# A nanobody against a Paenibacillus phage ABA sandwich domain

The starting design is a 125-residue nanobody that holds its target, a phage ABA sandwich domain-containing protein from Paenibacillus, mainly through CDR2 and CDR3. All structures and binding outcomes here are computed, not measured.

Target: MTYTVEQIRQQPAGEQLDARLASAFGWEHYFAKTGIVVKRQDGKTFHAHLSTTWSGMELVVEEMRAEYSLELSVPGKRYGDRWAARFGIYSEHAFAETAPHAVAIAALLALKGETA

Starting nanobody: EVQLVESGGGLVQPGGSLRLSCAASGVTSSDNVMGWFRQAPGKGREFVATHVSYEGLRRTNYADSVKGRFTISRDNAGNSVYLQMNSLRAEDTAVYYCLFQPIVNGIVYPDDKYWGQGTQVTVSS

The predicted pose of the binder on its target:
Amino acid sequence: MTYTVEQIRQQPAGEQLDARLASAFGWEHYFAKTGIVVKRQDGKTFHAHLSTTWSGMELVVEEMRAEYSLELSVPGKRYGDRWAARFGIYSEHAFAETAPHAVAIAALLALKGETA
Amino acid sequence: EVQLVESGGGLVQPGGSLRLSCAASGVTSSDNVMGWFRQAPGKGREFVATHVSYEGLRRTNYADSVKGRFTISRDNAGNSVYLQMNSLRAEDTAVYYCLFQPIVNGIVYPDDKYWGQGTQVTVSS
Repeated sequence: MTYTVEQIRQQPAGEQLDARLASAFGWEHYFAKTGIVVKRQDGKTFHAHLSTTWSGMELVVEEMRAEYSLELSVPGKRYGDRWAARFGIYSEHAFAETAPHAVAIAALLALKGETA
Repeated sequence: EVQLVESGGGLVQPGGSLRLSCAASGVTSSDNVMGWFRQAPGKGREFVATHVSYEGLRRTNYADSVKGRFTISRDNAGNSVYLQMNSLRAEDTAVYYCLFQPIVNGIVYPDDKYWGQGTQVTVSS
């Protein structure tokens, strides 16, 4: 199933969004009581609260920075009262109440058009 | 049942190029991971490159040791994956295995992997 931009933007932070990111990155994963556990291609394993914690957000940024710059804006400034994130200058902005959530959505939006 | 057939291996001098191909049959979903791992004698399988296709999202990833030299690609039908290997070095000598992992209900399960038989790449003077 292919999701639209609007369906991606409406996803809540949590395990389902985390699983979608893990699948989009090709990371093996399973659901544990404490959240999703991911295994990257290099064999490293993490408890990956990708959309709900700053440490999880770091994993997303580390994966995306190979091809994309990150723009991250705090609430109450340029982009209104929510966190705003974008990977690359041609991707759409994501907006959310927390930075990890905004960055998670921005990552999926950037990957939606990738053809390689 | 998914089956994978690799080709394109061989003997090449340092600095040379090879292109590996892997054709998958029995694929029933466009949501999957395909890629390449390699194994030198006496070592475990080492990640080389993956190409992910998932819900219209696409992502490539490379081991640090091959970035800038190897390029993974997939045909338009999504059933074949290729590895263009340039600037080959002696350390690239290994058996290269094609990997296929289905994405089932949005999950990449660790135990749900399919491997090809492997193709030998030898980089030697």

Numbering runs sequentially along each chain, not by an antibody scheme. CDR2 lies against target helices, with binder Tyr54 on target Arg20, Ser23 and Ala24, and binder Leu57 on target Leu111 and Lys112. CDR3 runs along a target strand, pairing its backbone with His29 there. Each mutant is made from the baseline, the best design so far.

## CDR2 at the target's loop and helix

The Thr50→Leu mutant is predicted to bind more tightly than the starting design. This CDR2 threonine hydrogen-bonds to target Gln41, whereas leucine packs against it, so nonpolar contact seems worth more here than that bond. Leu50 joins the baseline.

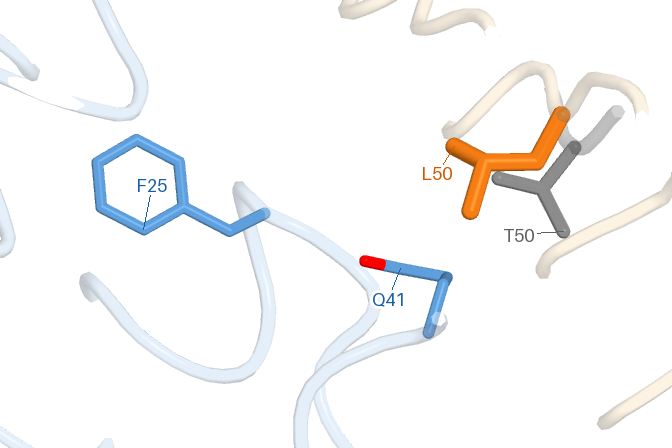
Thr50→Leu beside target Phe25 and Gln41, with the old side chain gray, the new one orange and target residues blue. These views use one predicted model apiece and draw its polar contacts as dashes; the text counts only contacts that most of the models share.

When Tyr54→Phe is modeled, the complex is stabilized. Both rings cover target Arg20, Ser23 and Ala24, so the hydroxyl appears dispensable, and removing it may spare the cost of stripping away its water. Phe54 is carried forward.

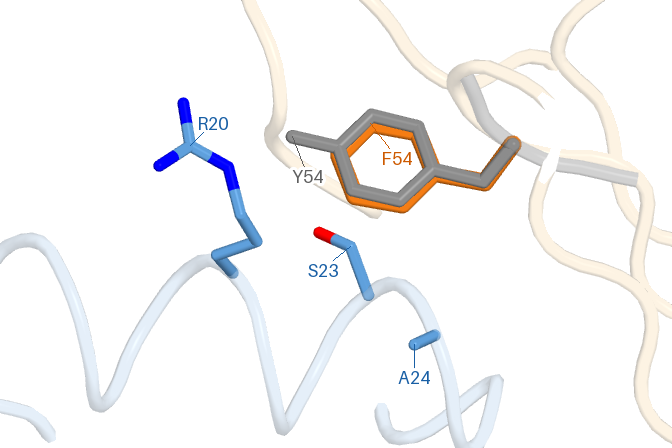
Tyr54→Phe with target Arg20, Ser23 and Ala24.

## CDR3 along the strand, and the adjoining helix

In CDR3, Ile107→Glu weakens predicted binding. Glutamate still lies on target His29 and Phe31, but a carboxylate is probably a poor partner for these rings, and binder Val108 loses its packing on His29. Ile107 stays.

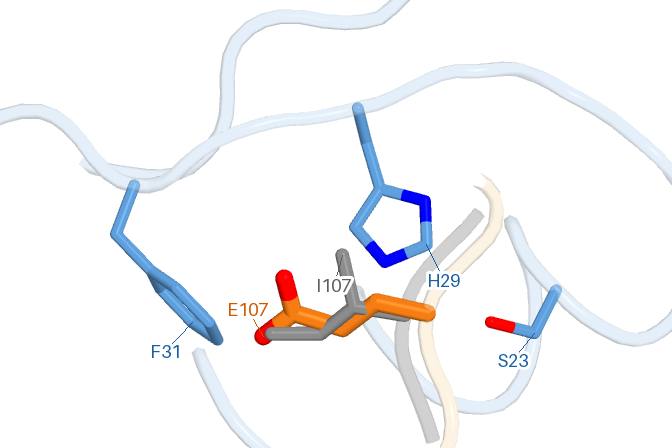
Ile107→Glu with target Ser23, His29 and Phe31.

The Phe54→Ala/Gly106→Pro mutant is expected to bind far less tightly than the baseline. No reliable docked arrangement emerges. Alanine removes the ring from the target helix, while proline lacks the amide hydrogen and flexibility of Gly106, whose backbone hydrogen-bonds to target Ser23. Either could be damaging, and neither is kept.

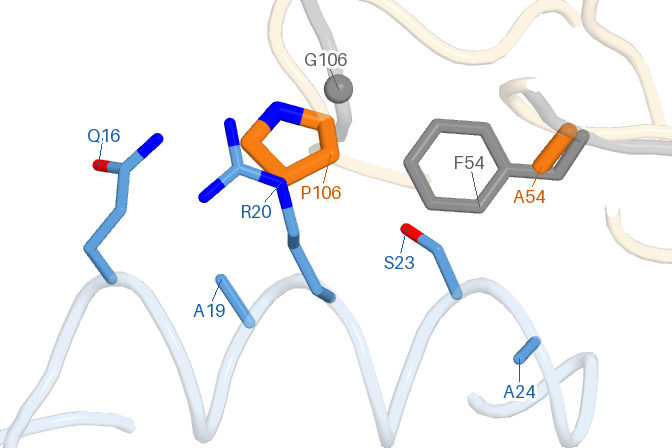
Phe54→Ala/Gly106→Pro with target Gln16, Ala19, Arg20, Ser23 and Ala24.

Modeling Tyr109→Asp leaves the complex essentially unaffected. This CDR3 tyrosine only grazes target His29 and aspartate finds no lasting partner, so there is apparently little to lose. The baseline keeps tyrosine.

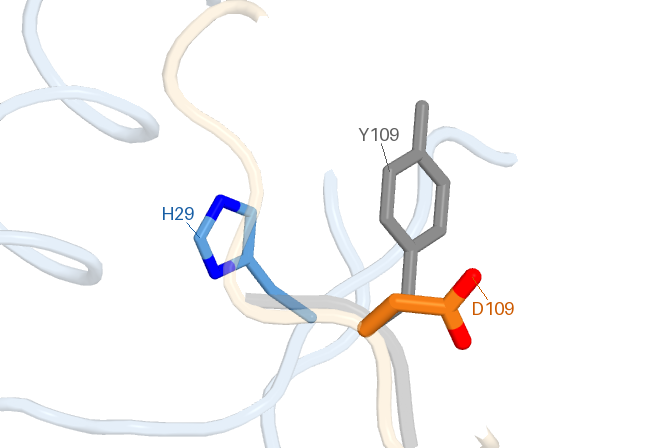
Tyr109→Asp near target His29.

## The CDR2 turn and the rim of the interface

The paired CDR2 replacements Leu50→Phe/Leu57→Val weaken predicted binding. Phe50 reaches target Phe25 and Gly26 as well as Gln41. The shorter Val57 keeps target Leu111 and picks up Ala24 but leaves Leu108 and Lys112, and binder Arg58 loses its backbone bond to Leu111. The cost could lie at either site, and both leucines stay.

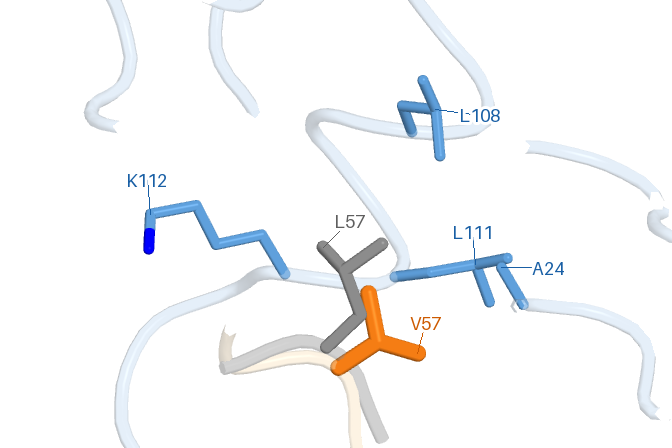
Leu57→Val with target Ala24, Leu108, Leu111 and Lys112.

The Val104→Ile mutant is predicted to bind about as tightly as the baseline. Neither side chain at this CDR3 position keeps hold of the target, so the extra carbon presumably has nothing to pack against. Val104 stays.

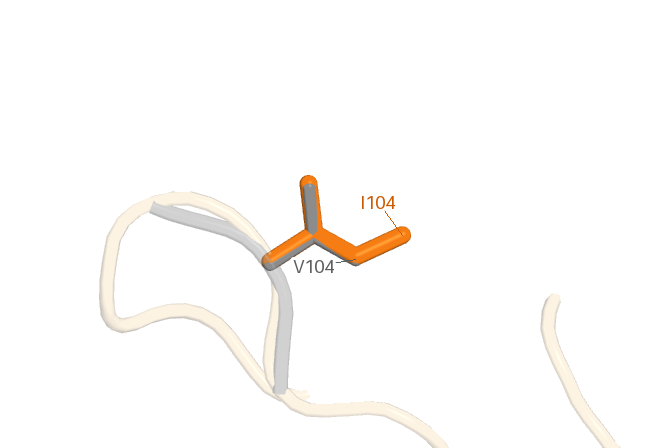
Val104→Ile, with no target residue close enough to draw.

With Gly56→Val/Gln101→Lys, the modeled complex is stabilized. In CDR2, glycine only brushes the target, whereas valine packs on target Tyr3 and Lys112 and makes a backbone bond with Gly113. In CDR3, Lys101 turns glutamine's hydrogen bond to target Glu28 into a salt bridge and also bonds to the backbone of target Gly26. Both changes look sensible, though their shares cannot be separated, and both enter the baseline.

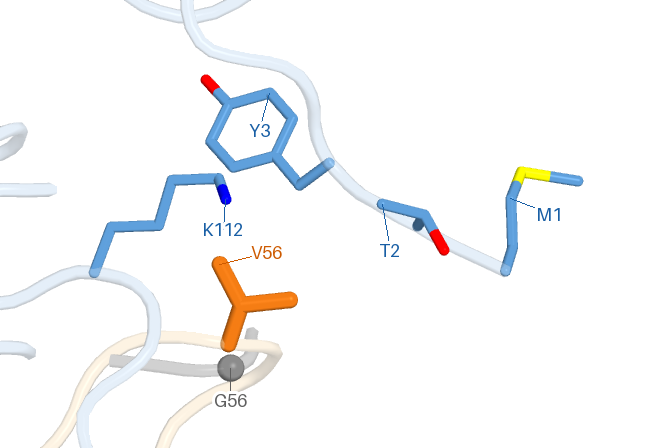
Gly56→Val with target Met1, Thr2, Tyr3 and Lys112.

Across CDR1 and CDR2, Val33→Ala/Leu57→Ser greatly weakens predicted binding. Alanine gives up a marginal contact with target Gly26. Serine retains only Leu111 of the three target residues that leucine covers, and binder Val56 comes off target Tyr3. A small polar group on this largely nonpolar patch is the likelier culprit, although it is not tested alone. Both replacements are dropped.

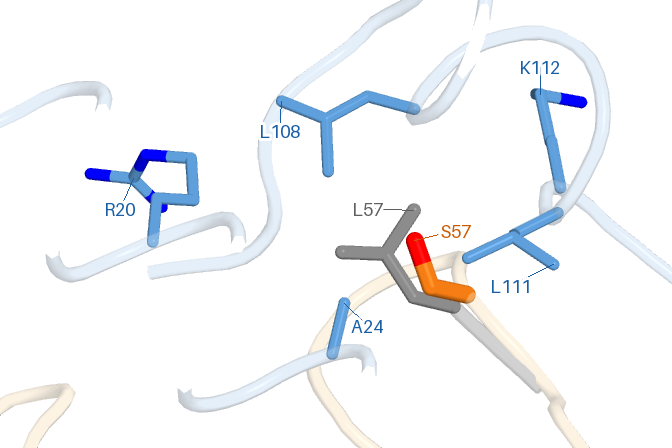
Leu57→Ser with target Arg20, Ala24, Leu108, Leu111 and Lys112.

The Asp31→Glu/Leu57→Ile mutant is predicted to bind more tightly than the baseline. The contacts do not explain why. Position 31, in CDR1, has no persistent partner either way, isoleucine packs only on target Leu111, and binder Val56 and Arg58 lose their backbone bonds to the target. Binder Lys113 does gain packing on target Glu28. Since isoleucine covers no more target residues than serine does, nonpolar bulk may matter more at 57 than reach. Both replacements are kept.

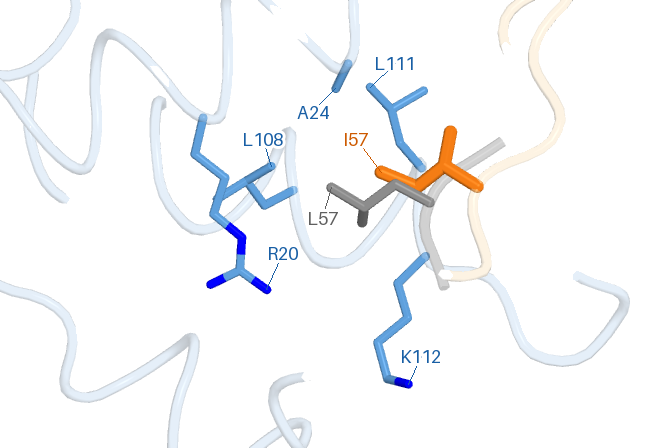
Leu57→Ile with target Arg20, Ala24, Leu108, Leu111 and Lys112.

## The outer face of CDR3

When Val104→Ile/Asp111→Asn is modeled, the complex is about as stable as before. Neither binder position engages the target consistently, before or after, which may be why even removing a charge goes unnoticed. The baseline is unchanged.

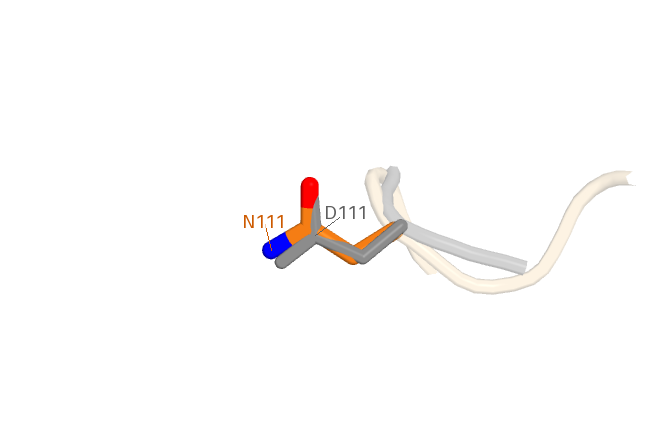
Asp111→Asn, with no target residue near enough to show.

Within the same loop, Asn105→Gly leaves predicted binding much as it is. Asparagine has no regular contact with the target, and glycine adds none. Asn105 stays.

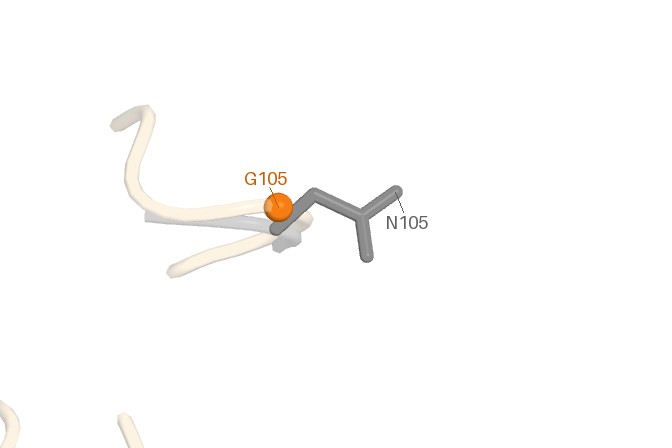
Asn105→Gly, with no target residue within drawing range.

## Around the target's Ser23

The Phe54→Glu mutant is expected to bind far less tightly than the baseline. One might imagine glutamate pairing with target Arg20, but the model finds no convincing way to dock it. Binder Glu55 already serves that arginine, and position 54 seems to need a ring. Phenylalanine stays.

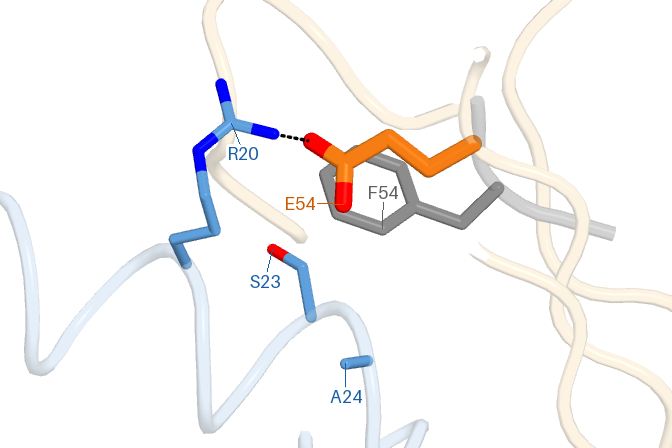
Phe54→Glu with target Arg20, Ser23 and Ala24.

Modeling Leu50→Lys/Gly106→Ser destabilizes the complex. Ser106 preserves the backbone bond to target Ser23. Lys50 trades packing on target Gln41 for a hydrogen bond to the backbone of target Phe25, while binder Arg59 loses its own bond to that residue and binder Phe47 leaves Gln41. Lysine may be displacing useful contacts, but serine could share the blame. Neither is kept.

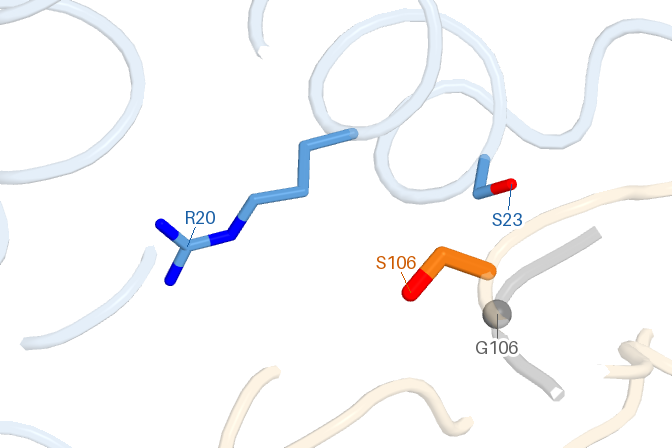
Gly106→Ser with target Arg20 and Ser23.

The CDR2 replacement Phe54→Leu sharply weakens predicted binding. Leucine touches target Ser23 but no longer Arg20 or Ala24, and new contacts from binder Val56 and Ile57 do not compensate. Hydrophobicity alone is apparently not enough without a broad, flat face. Phe54 remains.

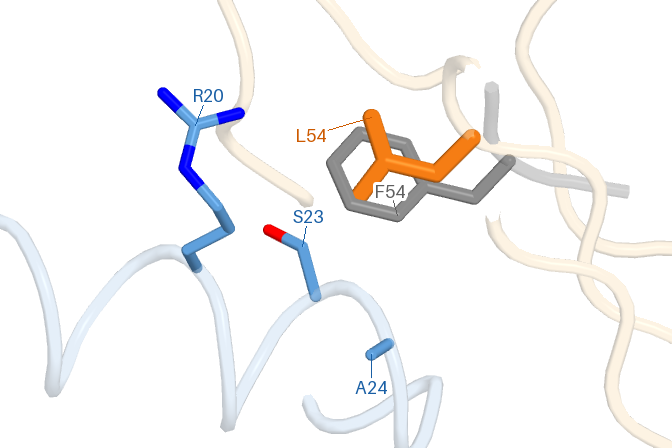
Phe54→Leu with target Arg20, Ser23 and Ala24.

The Ile107→Val mutant is predicted to bind about as tightly as the baseline. Valine keeps target His29 but loses Phe31. Taken with the glutamate result, this suggests that nonpolar character matters more here than reaching Phe31. Isoleucine is retained.

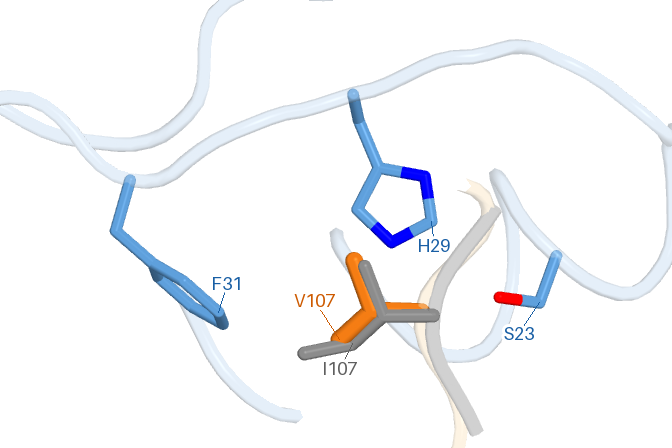
Ile107→Val with target Ser23, His29 and Phe31.

When Phe54→Arg is modeled, the complex is severely destabilized. The packing on target Arg20, Ser23 and Ala24 gives way to no dependable binding mode. Repulsion from Arg20 may contribute, but glutamate and leucine also fare badly, so the missing ring is the more general explanation. The baseline stands.

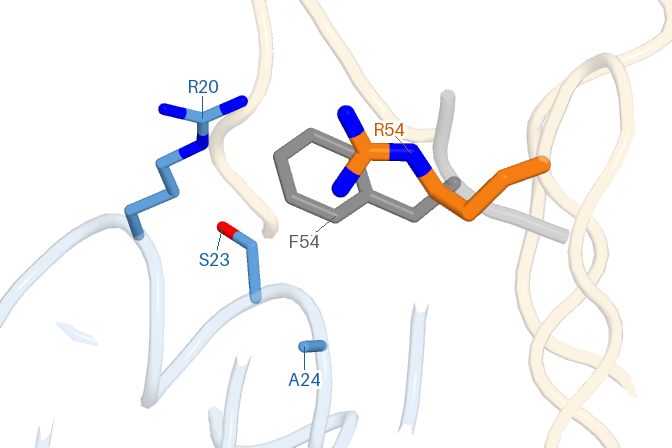
Phe54→Arg laid onto the earlier design's pose, with target Arg20, Ser23 and Ala24.

## The resulting interface

The best design carries Asp31→Glu/Thr50→Leu/Tyr54→Phe/Gly56→Val/Leu57→Ile/Gln101→Lys. It has a confidently modeled interface and is predicted to bind far more tightly than the starting nanobody.

Final nanobody: EVQLVESGGGLVQPGGSLRLSCAASGVTSSENVMGWFRQAPGKGREFVALHVSFEVIRRTNYADSVKGRFTISRDNAGNSVYLQMNSLRAEDTAVYYCLFKPIVNGIVYPDDKYWGQGTQVTVSS

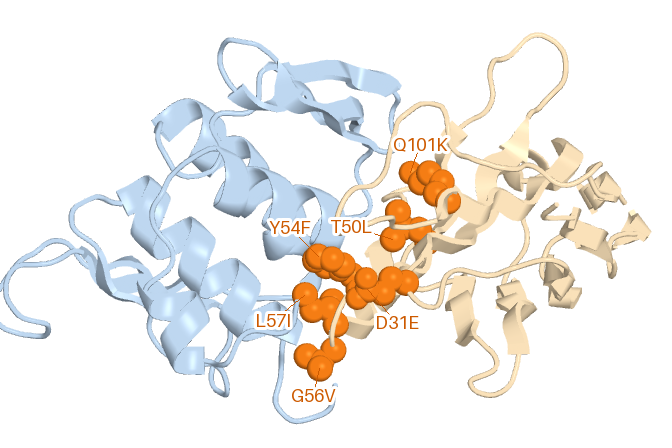
The whole final complex, target pale blue and binder pale orange, with side chains that differ from the start as orange spheres.

Above all, the predictions favor an aromatic ring at binder position 54, preferably phenylalanine, over target Arg20, Ser23 and Ala24. They favor aliphatic side chains nearby: leucine at 50 against target Gln41 and, on the evidence of paired replacements, valine at 56 against target Lys112 and isoleucine or leucine at 57 against target Leu111.

Along the target strand, they favor isoleucine or valine at binder 107 and, again from a pair, lysine at 101 facing target Glu28. The best model also retains backbone bonds from binder Gly106 and Val108 to target Ser23 and His29, and salt bridges from binder Glu55, Arg59 and Lys113 to target Arg20, Glu63 and Glu28, respectively. Binder positions 104, 105, 109 and 111 appear indifferent to the changes tried.

The predictions argue against losing the ring at 54 or putting a carboxylate at 107. Less certainly, since each comes with a second replacement, they disfavor lysine or phenylalanine at 50, serine or valine at 57, and proline or serine at 106.